How does a nanobody hold a surface where a strand rich in nonpolar side chains runs beside loops and helices bearing charged ones? It has to cover the greasy parts while leaving polar groups with a partner or access to water. The target here is a bacterial ASCH domain-containing protein. All complexes are modeled, and every binding outcome is a prediction drawn from them, not a measurement.

Target: MNHLVFLEPRAMELEKILSGVKTMIAKEFDPARSNGHSVRPGDRLYFLRNKDECDLRVKATVVRVVPLINCLNEDLSQTLKEMQPKLQLTEEQFDFWSTTKQVLLVEFVSAQKITPIHVASNKITDRSDWIAFEDFSLITE

Starting nanobody: QVQLQESGGGLVQAGGSLRLSCAVSGITVNLLNMYWYRQAPGKQRELVAIISTRGNTYYADSAKGRFTISRDNTKNTVYLQMDNLKPEDTAVYYCNALRGADQYWGQGTQVTVSS

Predicted starting complex, target first:
């Protein structure tokens, strides 16, 4: 399975990923909003700098997925602090994820630049930061 | 040193029940987020259920309504009660634990559901 991942440019996420210091990203753990597929080890991630950019610039391979539940009387912040060497969250991002009800932490390896692949914006109808797809023909043209 | 040991797998007819156990040693189980995963032949490992340190639970759609994860702190053990088993539930079931950034895995127990 392939995934489009739109990064937050003000958090310098693409730069952190390319430098190798960021090897983990957080996403909401919400089956009702997915394309029917969970992120799994072996899946491919394709990063875009932000939602205004239509070019895929970096790919990586998922190696670990850590589901976390943040319900009443839970404190996700300790786990996020311990994962920060890989997550590289800003203070604002940390506050957001520490209060998110269900979080999936996705660790990846082999982040590398690719020859840019243009995404057809008219084929991206989901406004989510994370979009699953099986075939590049579904997102290009 | 933290160790996880699964047990309770076996052969069962469709519609039957099994209870899997994950005995935890080296740490008290209530300090861990505990997970059940399964891997069927030719498939990737998939999440089945979670029980948090506070006892909150989550179930994959394939498990909802049929499986129940629970924890017994006095026995330092996590269970997966599997009811109304189907041939599609045939897999190796793995216990997994998370403490902060550290993960621990059991060796797995085979569950086979015959029609």
């Amino acid at each position: 399975m392939n995934h489009l991942v739109f990064l937050e440019p003000r958090a310098m996420e693409l730069e952190k990923i390319l430098s190798g210091v960021k090897t983990m990203i957080a996403k909401e753990f919400d089956p009702a909003r997915s394309n029917g597929h969970s992120v799994r080890p072996g899946d491919r991630l394709y990063f875009l700098r932000n939602k205004d950019e239509c070019d895929l610039r970096v790919k990586a391979t998922v190696v670990r997925v850590v589901p976390l539940i943040n319900c009443l009387n839970e404190d996700l912040s300790q786990t996020l602090k311990e994962m920060q060497p890989k997550l590289q969250l800003t203070e604002e991002q940390f506050d957001f994820w520490s209060t998110t009800k269900q979080v999936l932490l996705v660790e990846f390896v082999s982040a590398q630049k690719i020859t840019p692949i243009h995404v057809a914006s008219n084929k991206i109808t989901d406004r989510s930061d994370w979009i699953a797809f099986e075939d590049f023909s579904l997102i290009t043209e | 040193q933290v160790q996880l040991q699964e047990s309770g797998g076996g052969l069962v007819q469709a519609g039957g029940s099994l209870r899997l156990s994950c005995a935890v040693s080296g740490i008290t189980v209530n300090l861990l987020n505990m997970y059940w995963y399964r891997q069927a032949p030719g498939k990737q490992r998939e999440l089945v259920a979670i029980i948090s340190t506070r006892g909150n639970t989550y179930y994959a759609d394939s498990a909802k309504g049929r499986f129940t994860i629970s924890r017994d702190n006095t026995k330092n053990t996590v269970y997966l009660q599997m009811d109304n088993l189907k041939p599609e539930d045939t897999a190796v079931y793995y216990c997994n634990a998370l403490r902060g950034a550290d993960q621990y895995w059991g060796q797995g127990t085979q569950v086979t559901v015959s029609s």

Numbering runs sequentially along each chain, with no antibody scheme. Each round mutates the parent, meaning the best binder so far.

Q: What does Y58F do in the binder's CDR2 loop?

A: It is predicted to improve binding and is carried forward. Tyrosine packs against target F29 and I69; phenylalanine keeps both and adds target P31 and Q102. Without the hydroxyl, the ring probably settles more easily into this largely nonpolar patch.

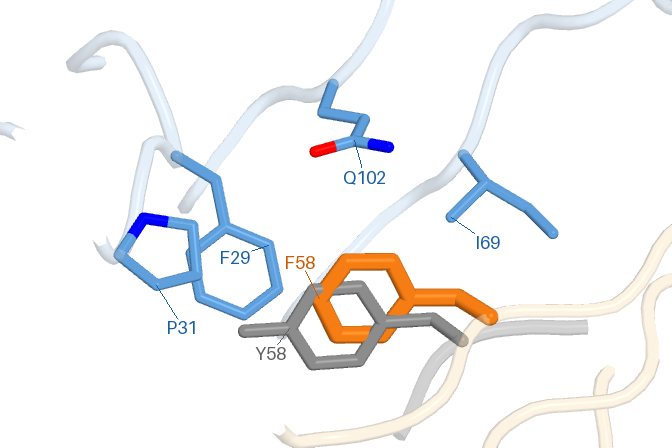
Y58F beside target F29, P31, I69 and Q102, with the old side chain gray, the new one orange and target residues blue. Dashes in these pictures mark polar contacts in a single prediction; the text counts only contacts that most of the models share.

Q: How does Y35A, in CDR1, fare?

A: It ranks far lower, and the parent stays. Y35 rests on target P67 and hydrogen-bonds to its backbone. Alanine can supply neither the ring nor the bond, a likely reason that no reliable pose emerges.

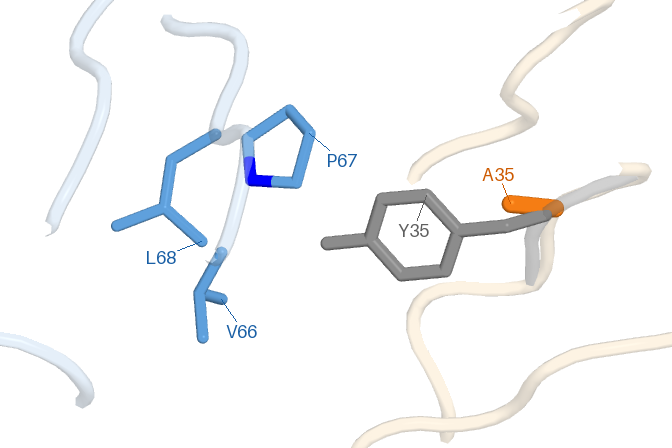
Y35A overlaid on the parent's pose, near target V66, P67 and L68.

Q: What about L98Y, in CDR3?

A: The calculation strongly disfavors it. L98 lies against target V66, an aliphatic match. The tyrosine variant cannot be placed with confidence, so a poor fit for the larger ring is only an inference.

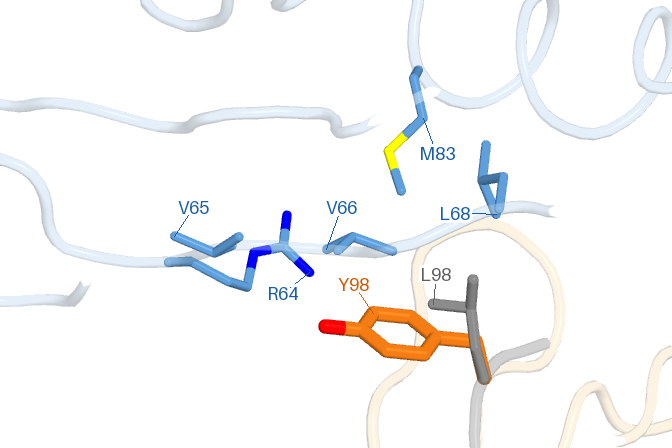
L98Y overlaid on the parent's pose, near target V66, L68 and M83.

Q: What happens with F58L?

A: Predicted binding is about the same, so F58 stays. Leucine retains target P31, I69 and Q102, although both it and the binder's framework residue L47 lose touch with target F29. An aromatic ring appears to be optional here.

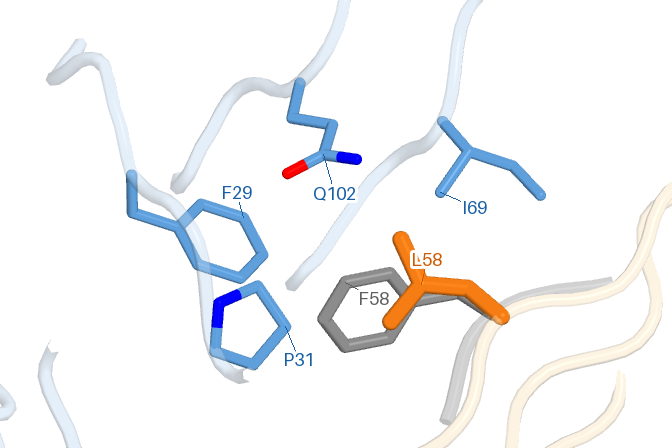
F58L with target F29, P31, I69 and Q102.

Q: What follows from N33I, in CDR1?

A: It scores above the parent and replaces it. Asparagine only grazes target L68, and isoleucine brushes both L68 and T79, while binder S52 loses its packing on target I69. A nonpolar side chain may suit the neighboring leucine, but such faint contacts explain little.

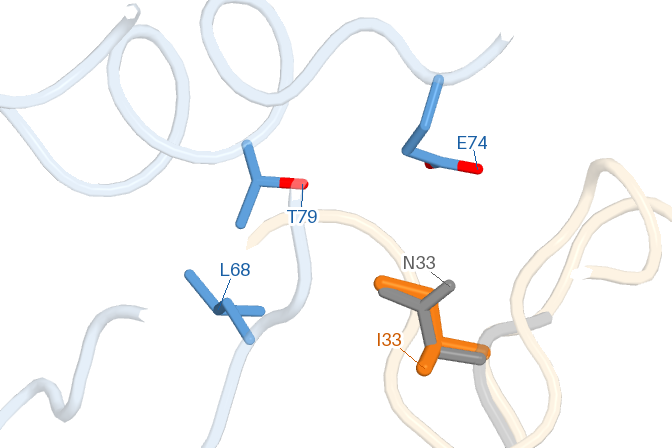
N33I with target L68, E74 and T79.

Q: How does L98A compare?

A: Predicted binding is much weaker, with no dependable pose. In the current parent, L98 reaches target M83 as well as V66. A lone methyl group presumably leaves the space between them unfilled.

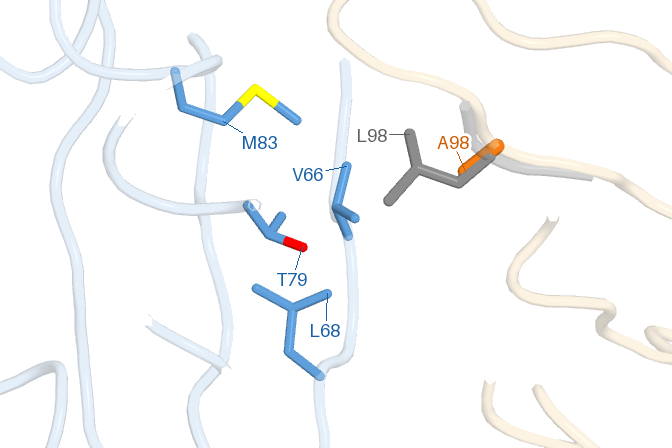
L98A overlaid on the parent's pose, near target V66 and M83.

Q: What is the effect of T57L, in CDR2?

A: It ranks level with the parent and is not kept. Either residue merely skims target I69, so the extra hydrocarbon finds little to cover. Binder R54 stops packing against target N73, at no evident net cost.

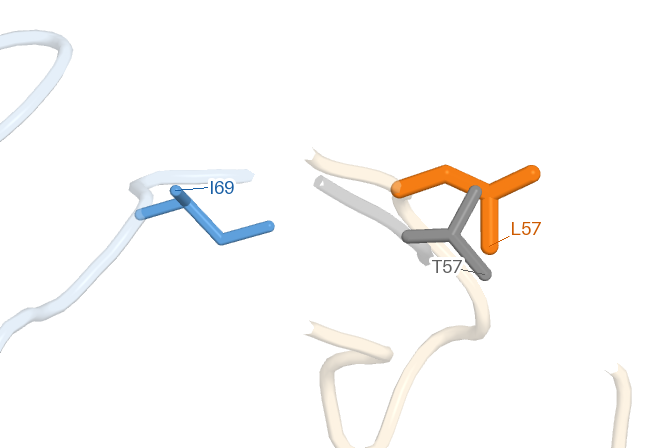
T57L beside target I69.

Q: Where does L98F rank?

A: It falls far below the parent. The ring keeps target V66 and meets L68, but it loses M83, as does binder A101. Being nonpolar is evidently not enough, and the ring's shape may disturb how CDR3 sits against the target helix.

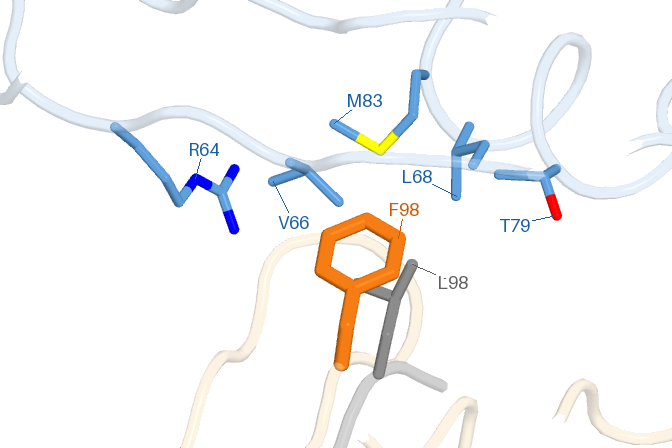
L98F with target V66, L68 and M83.

Q: What does F58S do?

A: It is predicted to impair binding. Of the ring's four target partners, serine keeps only I69, probably leaving the nonpolar patch poorly covered. New packing by binder S52 on target I69 and binder D61 on target A32 does not compensate.

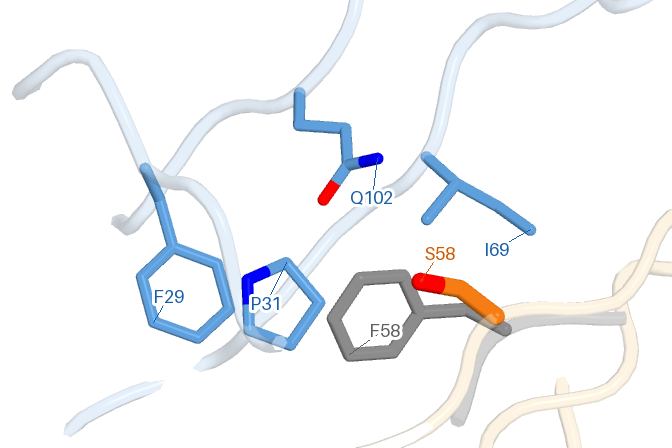
F58S with target F29, P31, I69 and Q102.

Q: And L98K?

A: It scores far below the parent, and the model finds no convincing pose. Lysine would bring a charge to where leucine meets target V66 and M83, neither of which can repay the cost of stripping away its water.

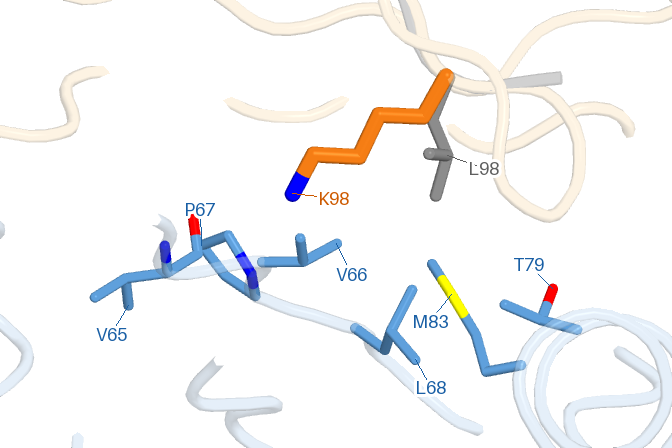
L98K overlaid on the parent's pose, near target V66, L68 and M83.

Q: How does Y35S turn out?

A: It is heavily disfavored by the calculation, and its placement is uncertain. Serine has a hydroxyl, but is probably too short to reach the backbone of target P67, and it has no ring to lay against the proline.

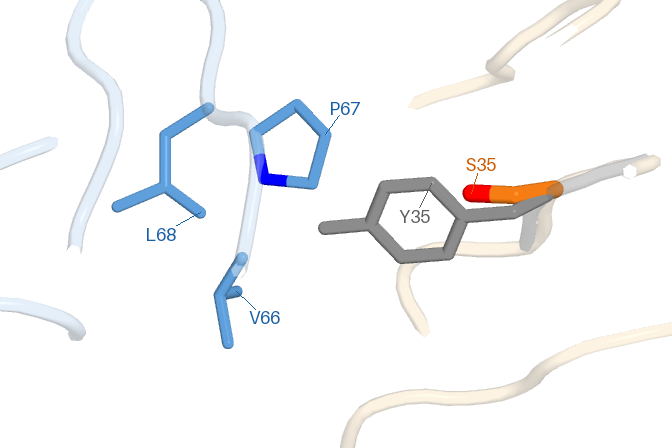
Y35S overlaid on the parent's pose, near target V66, P67 and L68.

Q: What comes of L98I?

A: Predicted binding is much weaker. Isoleucine holds target V66 but loses M83, and a new hydrogen bond from binder T53 to target D75 does not rescue it. Since the two side chains are isomers, the position of the branch seems to matter.

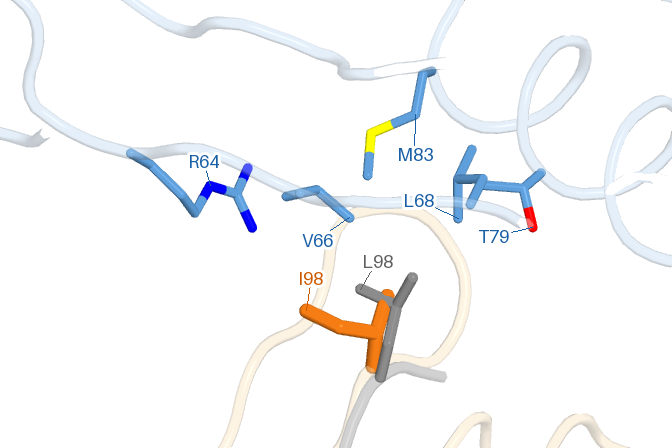
L98I with target V66, L68 and M83.

Q: What about S52K, in CDR2?

A: It ranks far lower and yields no trustworthy pose. S52 hydrogen-bonds to target E74. Lysine could in principle pair with that acid, but it may be too long for the space that serine occupies.

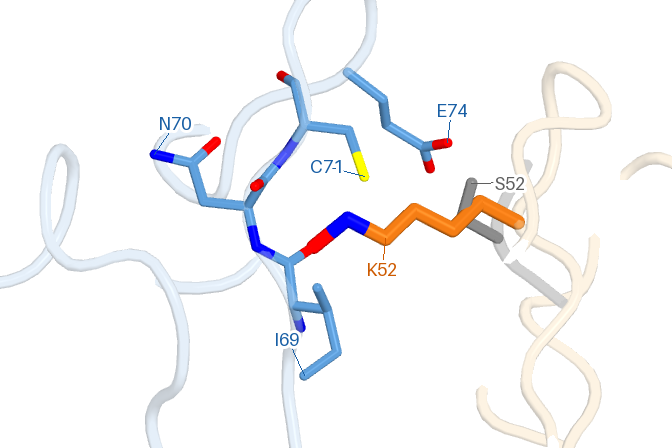
S52K with target I69, N70, C71 and E74.

Q: How does the neighboring T53V fare?

A: The prediction is essentially unchanged, so T53 stays. Threonine and the similarly shaped valine both make only glancing contact with target E74, and binder S52 regains its packing on target I69. The hydroxyl seems to contribute little in this pose.

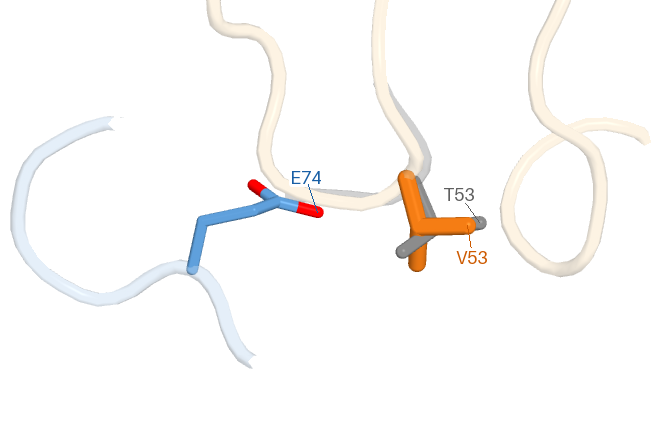
T53V beside target E74.

Q: What is the result of S52R?

A: It is predicted to impair binding severely, and the pose is unreliable. Like lysine, arginine replaces serine's short hydrogen bond to target E74 with a long, positive side chain. Crowding plausibly outweighs any attraction to the acid.

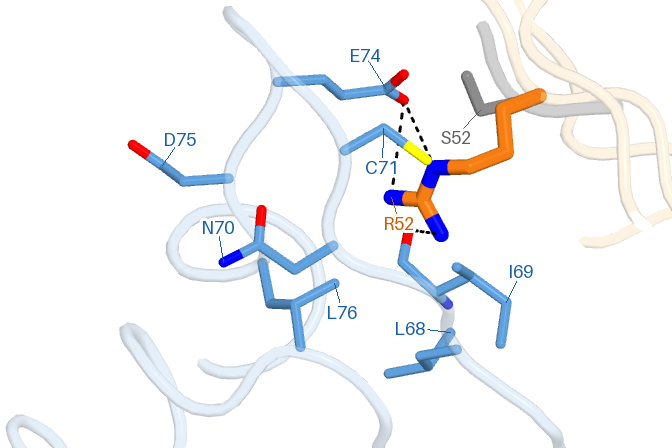
S52R with target I69, C71, E74 and D75.

Q: What does Y35F do?

A: It scores far below the parent, with no well-defined pose. Phenylalanine keeps the ring but cannot hydrogen-bond to the backbone of target P67. Taken with the alanine and serine results, this suggests that the position needs a hydroxyl held at tyrosine's reach.

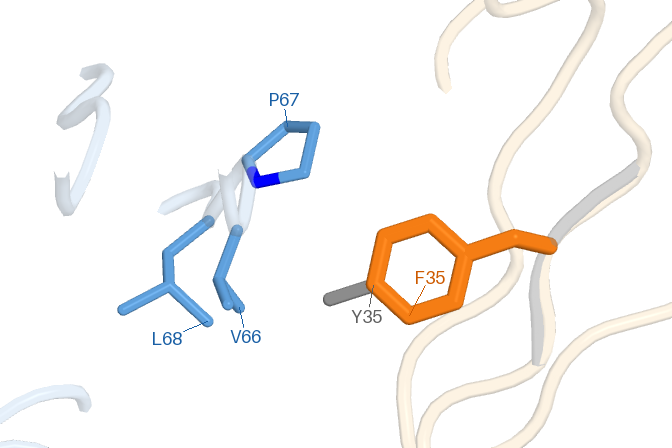
Y35F overlaid on the parent's pose, near target V66, P67 and L68.

Q: How does F58I compare?

A: The calculation strongly disfavors it, despite new contacts from binder D61 to target A32 and from the backbone of binder A101 to target E82. Isoleucine touches target P31, I69 and Q102, just as the tolerated leucine does, so the contacts do not explain the drop. Branching next to the backbone may fit poorly.

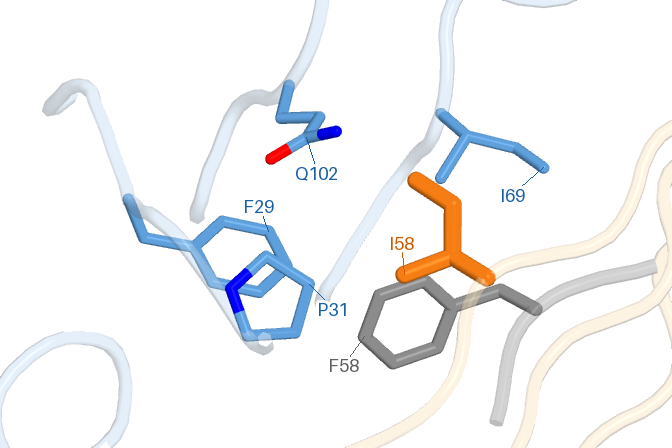
F58I with target F29, P31, I69 and Q102.

Q: What happens with R54E, in CDR2?

A: It is favored by the calculation and becomes the parent. Arginine packs against target N73 and E74 and hydrogen-bonds to the N73 backbone; glutamate lies against target L72 instead, and the pose shifts. Binder I33 now packs on target C71, while binder Q44 and T53 gain hydrogen bonds to the target's P41 backbone and D75, respectively. The bond from binder S52 to target E74 disappears, as does packing by binder L47 on target F29 and binder N56 on target C71. Charge alone would argue against an acid near target E74, so the gain probably comes from the overall reseating.

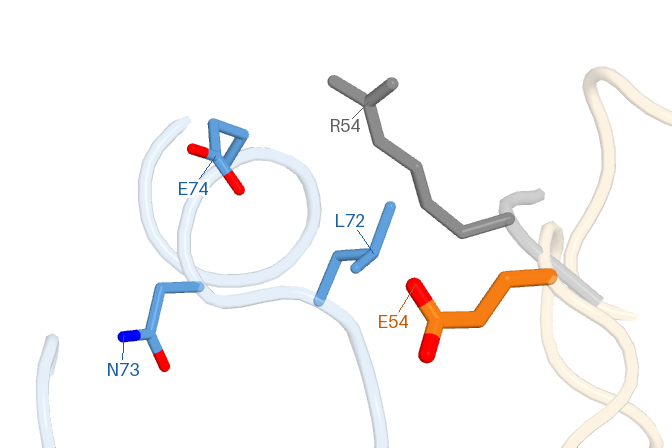
R54E with target L72, N73 and E74.

Q: Which design ranks highest overall?

A: It is N33I+R54E+Y58F, which scores far above the starting nanobody and has a confidently modeled interface.

Final nanobody: QVQLQESGGGLVQAGGSLRLSCAVSGITVNLLIMYWYRQAPGKQRELVAIISTEGNTFYADSAKGRFTISRDNTKNTVYLQMDNLKPEDTAVYYCNALRGADQYWGQGTQVTVSS

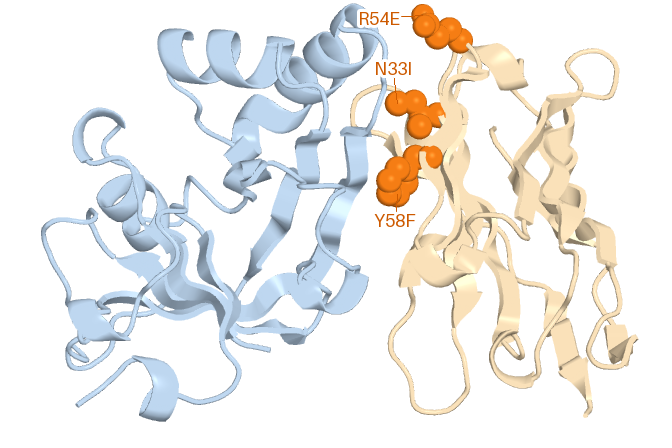
The final complex, with the target pale blue, the binder pale orange and the side chains that differ from the start as orange spheres.

Q: What does this target want from a binder?

A: The predictions favor two anchors on the target strand: tyrosine at binder position 35, packing on P67 and bonding to its backbone, and leucine at 98, against V66. Every replacement tried at either position ranks far lower, even the closest chemical relatives. At binder 58 they favor phenylalanine over the target's F29 and I69, with leucine about equal. Isoleucine at 33 and glutamate at 54 are also preferred, meeting target C71 and L72 in the final pose.

Modeled hydrogen bonds surround these contacts, including binder Q103 to target R64 and the CDR3 backbone to target T79 and E82. Binder D102 sits near the like-charged target E82, though no round tests whether that matters. Binder positions 53 and 57 are indifferent to the nonpolar swaps tried. The predictions argue against serine or isoleucine at 58, and against long, positive side chains in place of the small serine at 52, even with a target acid close by.